Predicted changes at the interface of a minibinder against a Flavobacteriales prolyl isomerase

The surface covered by this binder is a mixed one: a greasy patch on the target's strands, several loops with exposed backbone, and a helix rich in acidic side chains. The target is a peptidyl-prolyl cis-trans isomerase from Flavobacteriales, an enzyme of the family that speeds the flipping of peptide bonds before proline. The structures and binding outcomes described here all came from a structure prediction model; none was measured.

Target: MKQITLTLFTLITLSACTSSKTVFHKKWTTKQAPENFVARFETTKGNIDIEVERKLSPKAVDRFYQLVKYNFFEDGTFYRVVPNFVAQFGNTDTIVSNQWKKFIVEDEPVIAGNSKGALSFARAGKNSRDLDLFINLKDNHRLDTINSNDVVGFPSFGKVVNGMNVVESLYDGYAGQTMEDEEIFNSTKLMRERYPKLDRILNAKIIKLKKKNK

Starting binder, 71 residues: MIEELREFIRIAEEILREAENGDFDDIFSRRSGRLAELIERLGLSQSMPEEEDVRALLKIAKRRLEREERR

Computed backbone of the complex, before any changes:
Amino acid sequence: MKQITLTLFTLITLSACTSSKTVFHKKWTTKQAPENFVARFETTKGNIDIEVERKLSPKAVDRFYQLVKYNFFEDGTFYRVVPNFVAQFGNTDTIVSNQWKKFIVEDEPVIAGNSKGALSFARAGKNSRDLDLFINLKDNHRLDTINSNDVVGFPSFGKVVNGMNVVESLYDGYAGQTMEDEEIFNSTKLMRERYPKLDRILNAKIIKLKKKNK
Amino acid sequence: MIEELREFIRIAEEILREAENGDFDDIFSRRSGRLAELIERLGLSQSMPEEEDVRALLKIAKRRLEREERR
Repeated sequence: MKQITLTLFTLITLSACTSSKTVFHKKWTTKQAPENFVARFETTKGNIDIEVERKLSPKAVDRFYQLVKYNFFEDGTFYRVVPNFVAQFGNTDTIVSNQWKKFIVEDEPVIAGNSKGALSFARAGKNSRDLDLFINLKDNHRLDTINSNDVVGFPSFGKVVNGMNVVESLYDGYAGQTMEDEEIFNSTKLMRERYPKLDRILNAKIIKLKKKNK
Repeated sequence: MIEELREFIRIAEEILREAENGDFDDIFSRRSGRLAELIERLGLSQSMPEEEDVRALLKIAKRRLEREERR
């Protein structure tokens, strides 16, 4: 009985390693987004629909589109939700993340500001936007102009058009405490074990492509 | 590595001390270039520039320095 269980666990683990999340093709990083589209995030608190405009940050939008289209956000986490500031999210699986991180997203100027519901990539310094994003929970226009390493601001390129109440219901009880724990960003398993109330992204997909002007 | 940790800690503490009586965004912006370089070299997490983010990274840097110095 116990030996059969251990063998079954090993086989299940090997099967998980061959999941679609481990497949990566560098040609994905060259796909251009539509000028306008809606991405749906299916989360543990409900659906969030984000309308995206490519002209606001073409390089960031192309990357975001690729991340949605090729299932990067599946099993992702809203790992930093700070009341009256931002909901920050991404996927902390290092196998998936390391494949995308090889392809940098160059900095772009702020065209649209960080109003409530606006979507932007997080970053540290120059050309460091990669795989972590945030939704503004309040107007955060200081993020439009703050200077970091000759890079001004955090360009927004989308906005929540449905499900802002879902965003506002994301678990925020850990606030920024998760950012003090280095190990969870190298292991989704540890993140789940140590911070079990964090909300998750079940799936993300493109649900609408706007081609006609009205 | 130890020298870069000490420099990061020094800069972060200066930012937080000055922010008690000043505008965090101005204070942070003056030091942000070097801080960003140290964040990359030390492998620290990406974050938005918020006073609480500086505090979180400072806690991480201090823990790392303590481990390196106890060796």

In the starting model, the binder's helix 2 ran along the target loop at I146 to N149, with binder D25 paired to target R142. The loop after helix 2 placed binder M48 among target residues F85, F134 and F154. Helix 3 lay beside the target's acidic helix, where binder K59 and R64 formed salt bridges with E180 and E182. This design was the first parent.

Trial 1 made two replacements in the binder, E40Q and Q46P. E40, on helix 2, had no lasting contact with the target; Q46, in the following loop, touched R123 and A124 and hydrogen-bonded through its side chain to the backbone of S128. Against the parent, the variant was predicted to tie on affinity, or nearly so. Q40 only grazed K126 and S128, while P46 kept R123 and lost the hydrogen bond, as expected of a side chain with no polar group. The contacts don't show why that loss cost so little. The parent stayed.

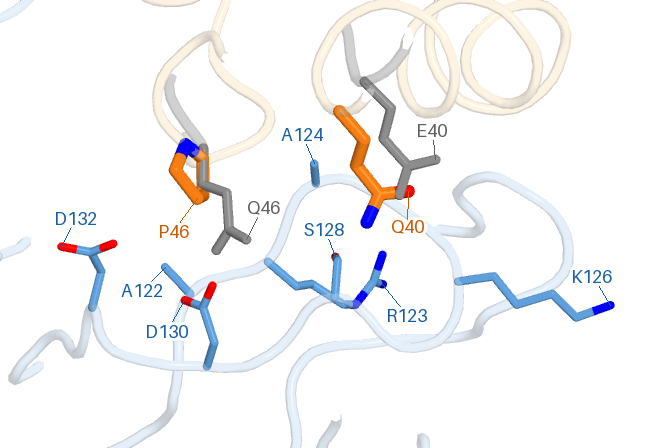
Close-up of E40Q and Q46P near target residues R123, A124, K126 and S128, with the old side chains gray, the new ones orange and the target's residues blue. Only one of the repeated predictions is pictured each time, with dashes for its possible hydrogen bonds; the text counts only contacts that most of the models share.

Trial 2 combined Q46P with I60V. Binder I60, on helix 3, lay against target E180 and E182. Modelled in complex with the target, the variant was seemingly no different as a binder. V60 kept both neighbors, probably because valine is only slightly smaller than isoleucine and just as greasy. P46 now sat against D132, and binder I39 gained contact with A124. Neither replacement was carried forward.

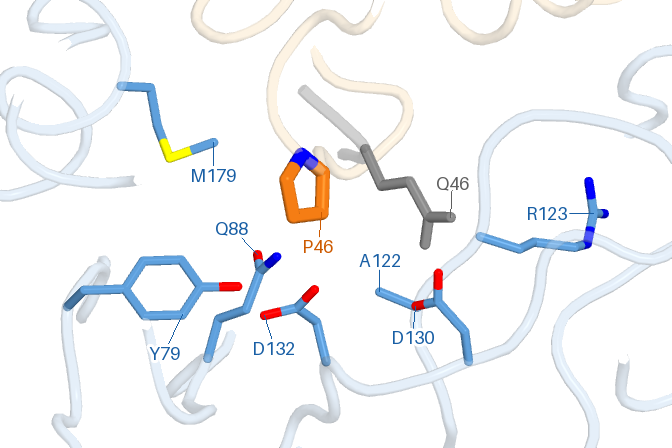
Close-up of Q46P near target residues R123, D130 and D132.

Trial 3 made Q46P alone, again removing the side chain that touched R123 and A124 and bonded to the backbone of S128. The variant was expected to roughly equal the parent in binding the target. P46 held on to R123 and A124 without the hydrogen bond. Elsewhere, binder R67 gained a salt bridge with E182 and M48 lost A122, changes that may have offset each other. The parent stayed.

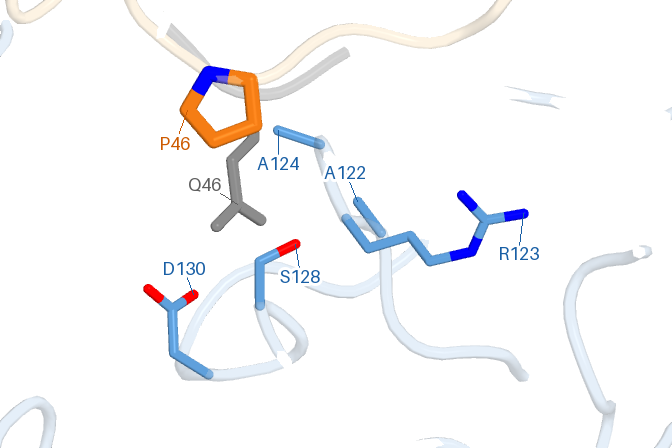
Close-up of Q46P near target residues R123, A124 and S128.

Trial 4 paired A36V with E40Q, both on helix 2. A36 lightly met A124, G125 and N149 of the target, and E40 made no lasting contact. The variant showed essentially unchanged predicted binding. V36 rested more firmly on A124 and N149, as a larger side chain might, and Q40 grazed several loop residues. R67 gained a salt bridge with E182, but S32 lost its contact with S148. The parent stayed.

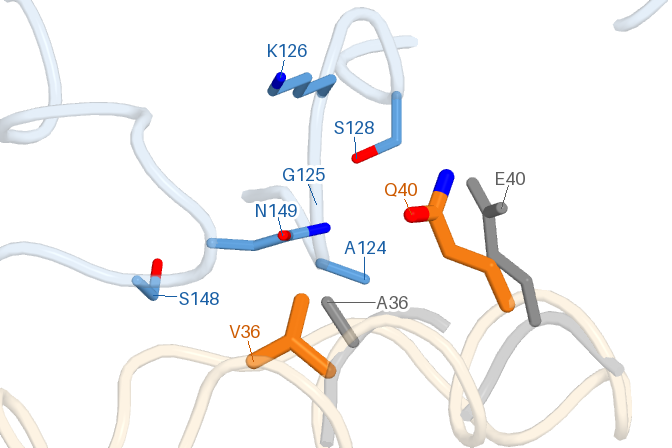
Close-up of A36V and E40Q near target residues A124, G125, S128 and N149.

Trial 5 replaced two helix 3 residues, I60L and R63E. I60 lay against E180 and E182, and the R63 side chain hydrogen-bonded to the backbone of E180. Against the parent, the variant was predicted to lose heavily on affinity. The model gave no trustworthy placement for the binder, so there are no new contacts to read. A likely reason is that E63 brought negative charge toward an already acidic helix, though I60L was not tested apart from it. The parent stayed.

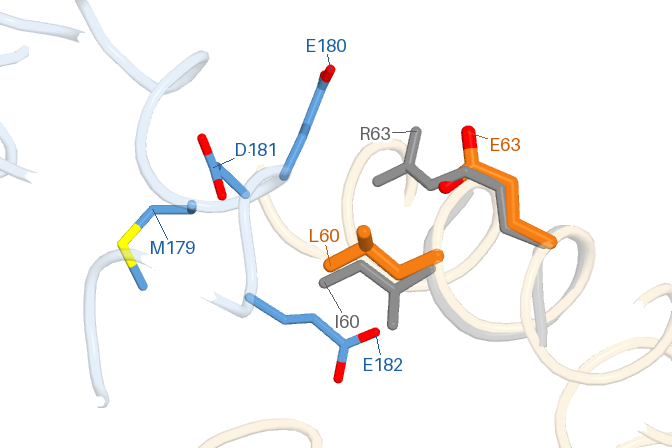
Close-up of I60L and R63E, laid onto the earlier design's pose, near target residues E180 and E182.

Trial 6 made three replacements: E40Q, S45K and E52D. E40 and E52 had no lasting contact with the target, and S45, in the loop after helix 2, only brushed M179 and F185. Modelled in complex with the target, the variant was seemingly a stronger binder. K45 lay against Y79, M179 and F185 and formed a salt bridge with D132, while Q40 reached S128 and D52 still touched nothing. The new opposite-charge pairing at D132 probably helped, though the three replacements were not separated. All three were carried forward into a new parent.

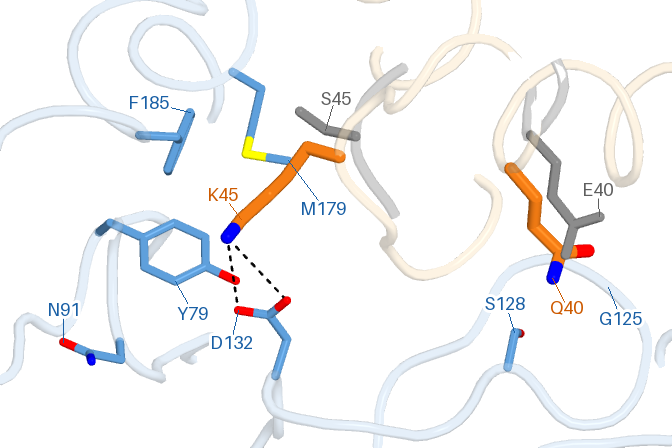
Close-up of S45K and E40Q near target residues Y79, S128, D132, M179 and F185.

Trial 7 combined K45Q with E50L. K45 held the contacts just described, and E50, also in the loop, touched F85 and formed a salt bridge with R142. The variant was expected to fall short of the parent in binding the target. Q45 hydrogen-bonded to Y79 and D132, and L50 kept F85, but both salt bridges were gone. Losing two charge pairs is a plausible cause, with the shares unknown. The parent stayed.

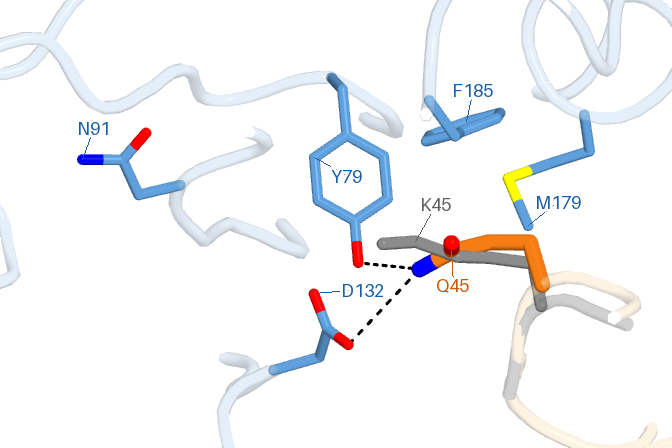
Close-up of K45Q near target residues Y79, D132, M179 and F185.

Trial 8 made D25Q and K45R. D25, on helix 2, touched I146 and paired with R142, while K45 paired with D132. The variant showed poorer predicted binding. R45 reproduced all of the lysine's listed contacts, whereas Q25 kept only a hydrogen bond and contact with R142. The lost charge at position 25 is therefore the likelier cause, but the trial doesn't isolate it. The parent stayed.

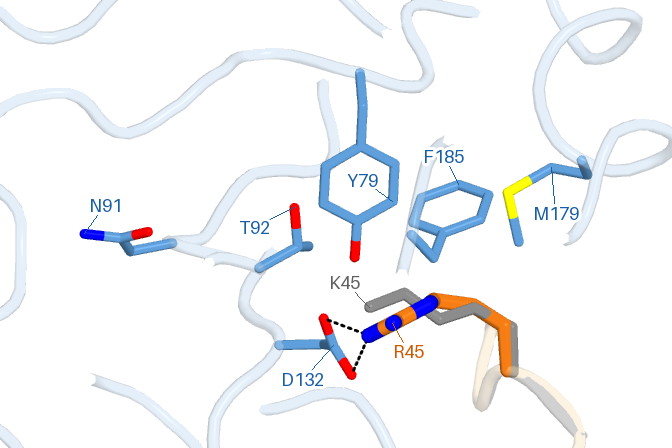
Close-up of K45R near target residues Y79, D132, M179 and F185.

Trial 9 made a single replacement, S29L. S29, on helix 2, touched N147 and hydrogen-bonded through its side chain to that residue's backbone. Against the parent, the variant was predicted to lose on affinity. L29 only skimmed N147; a greasy side chain cannot replace the hydrogen bond, which probably explains the drop. The parent stayed.

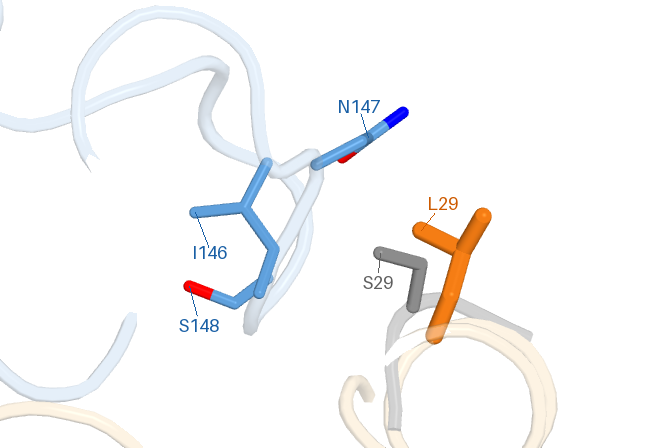
Close-up of S29L near target residues I146, N147 and S148.

Trial 10 replaced two arginines on helix 3, R63L and R67T. R63 hydrogen-bonded to the backbone of E180, and R67 formed a salt bridge with E182. Modelled in complex with the target, the variant was seemingly about equal as a binder. Neither new side chain made a lasting contact, which suggests that these two arginines contribute little at the edge of the interface. The parent stayed.

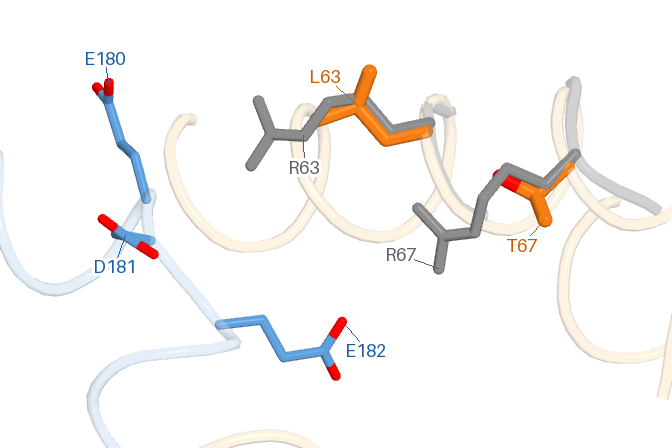
Close-up of R63L and R67T near target residues E180 and E182.

Trial 11 made S32L, K45L and I60Y. S32 lightly met N147, S148 and N149; K45 paired with D132; I60 lay against E180 and E182. The variant was expected to fall far short of the parent in binding the target. No reliable pose emerged, so the contacts cannot say which replacement did the damage. Leucine at 45 would certainly lack the charge to pair with D132. The parent stayed.

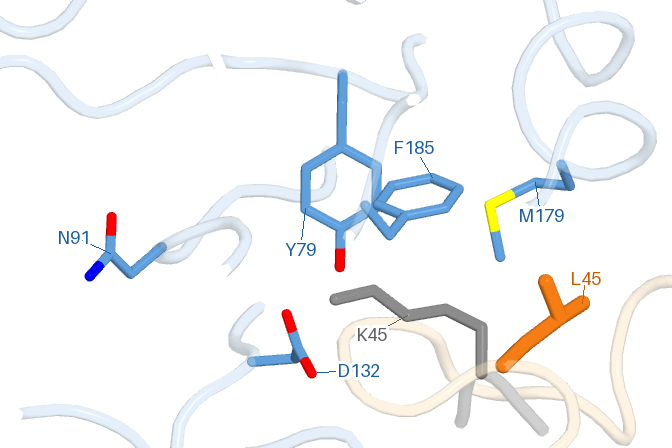
Close-up of K45L, laid onto the earlier design's pose, near target residues Y79, D132, M179 and F185.

Trial 12 made A36T alone. A36, on helix 2, lightly met A124, G125 and N149. The variant showed better predicted binding. T36 settled against A124, and neighboring Q40 gained a hydrogen bond to the backbone of G125. Threonine is close to valine in size but adds a polar group, which may suit this polar loop better. A36T was carried forward.

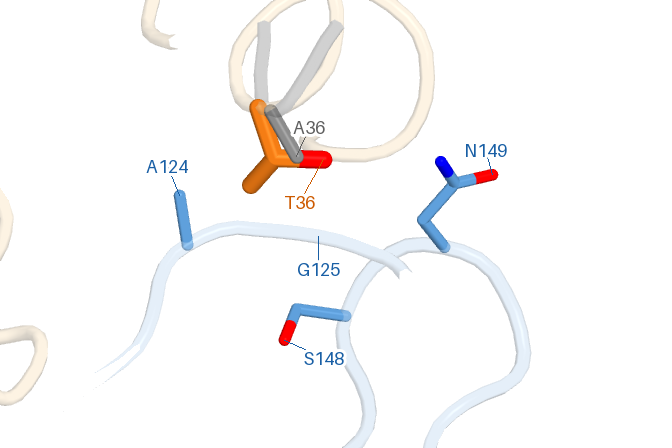
Close-up of A36T near target residues A124, G125, S148 and N149.

Trial 13 made three replacements on helix 3: A56G, K59Q and R64Y. A56 touched M179 and E180, K59 formed a salt bridge with E180, and R64 formed one with E182. Against the parent, the variant was predicted to lose heavily on affinity. G56 only grazed E180, Q59 touched nothing lasting, and Y64 lay against E182 without a charge to pair with it. R63 picked up a salt bridge with E182, evidently not enough to compensate. The loss of two positive charges beside acidic residues is a likely factor, though the three replacements cannot be told apart. The parent stayed.

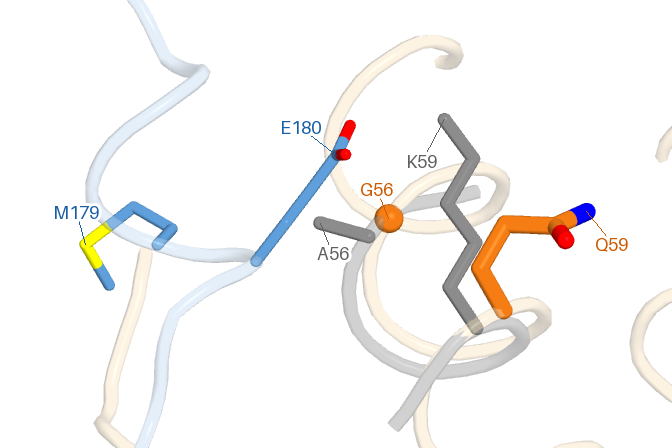
Close-up of A56G and K59Q near target residues M179 and E180.

Trial 14 paired G33D with M48V. G33, on helix 2, barely met N149, while M48 sat in the greasy patch against F85, V86, Q88, A122, F134 and L143. Modelled in complex with the target, the variant was seemingly a stronger binder. D33 hydrogen-bonded with N149 through both its backbone and its side chain. V48 kept F85, F134 and L143, and its backbone bonded to R80. S32 and T36 also gained hydrogen bonds to S148, while D53 lost its salt bridge with R80. The added polar contacts along the loop probably helped, but the two replacements were not separated. Both were carried forward.

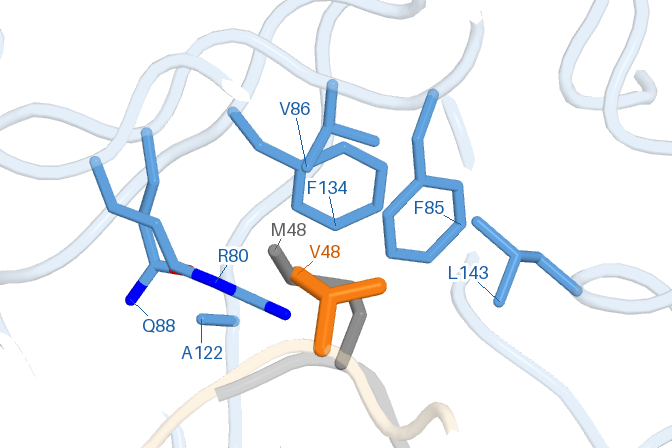
Close-up of M48V near target residues R80, F85, F134 and L143.

Trial 15 made D33S, T36A and K45P. D33 bonded with N149, T36 touched A124 and hydrogen-bonded to S148 and N149, and K45 paired with D132. The variant was expected to fall far short of the parent in binding the target. S33 only grazed N149 and D150, A36 kept contact with N149 alone, and P45 kept only M179. Three polar or charged partners were lost together, a likely cause that cannot be divided among them. The parent stayed.

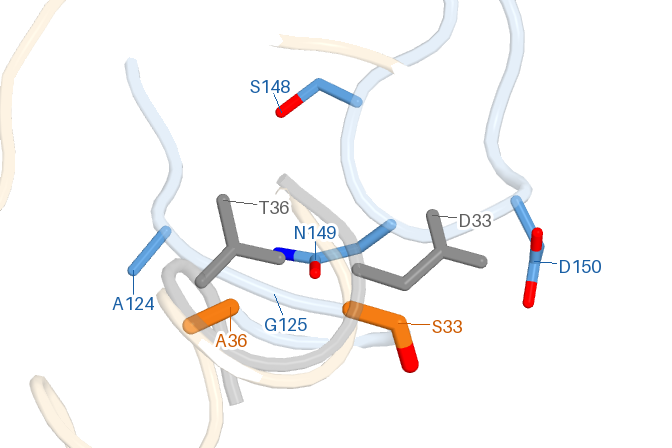
Close-up of D33S and T36A near target residues A124, S148, N149 and D150.

That was the last trial, so the overall best is the trial 14 variant, which carries G33D, A36T, E40Q, S45K, M48V and E52D. It is predicted to bind far better than the starting design.

Final binder: MIEELREFIRIAEEILREAENGDFDDIFSRRSDRLTELIQRLGLKQSVPEEDDVRALLKIAKRRLEREERR

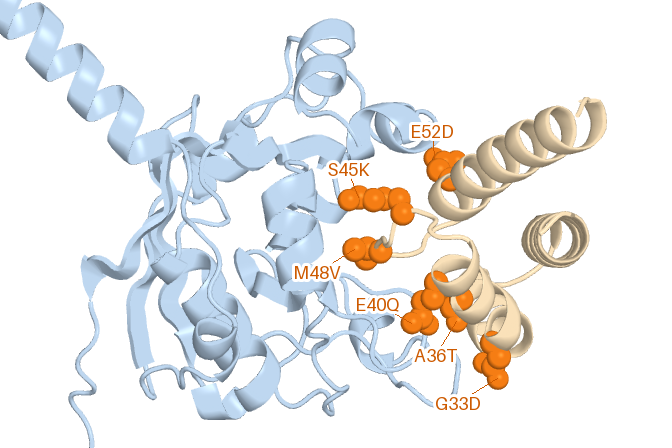
The whole final complex, with the target pale blue, the binder pale orange and the side chains that differ from the start shown as orange spheres.

For this target, the predictions favor a binder that matches each part of the surface in kind. Along the loop at N147 to N149, helix 2 wants small or polar side chains: serine at 29, where leucine alone did harm, threonine at 36, and probably aspartate at 33. An acid at 25 appears to suit R142. At 45, lysine looks valuable beside D132, and no trial that replaced it did better, though each changed other positions too. Position 48 should stay greasy, with valine or methionine both workable, while position 46 tolerates proline. On helix 3, a medium-sized greasy residue at 60 and basic residues at 59 and 64 seem to fit the acidic helix, whereas the arginines at 63 and 67 look dispensable together. The main things to avoid are an acid at 63, greasy substitutes where the loop offers hydrogen bonds, and the loss of several charge pairs at once. The advice on 63 carries some doubt, since that acid was tried only alongside another replacement.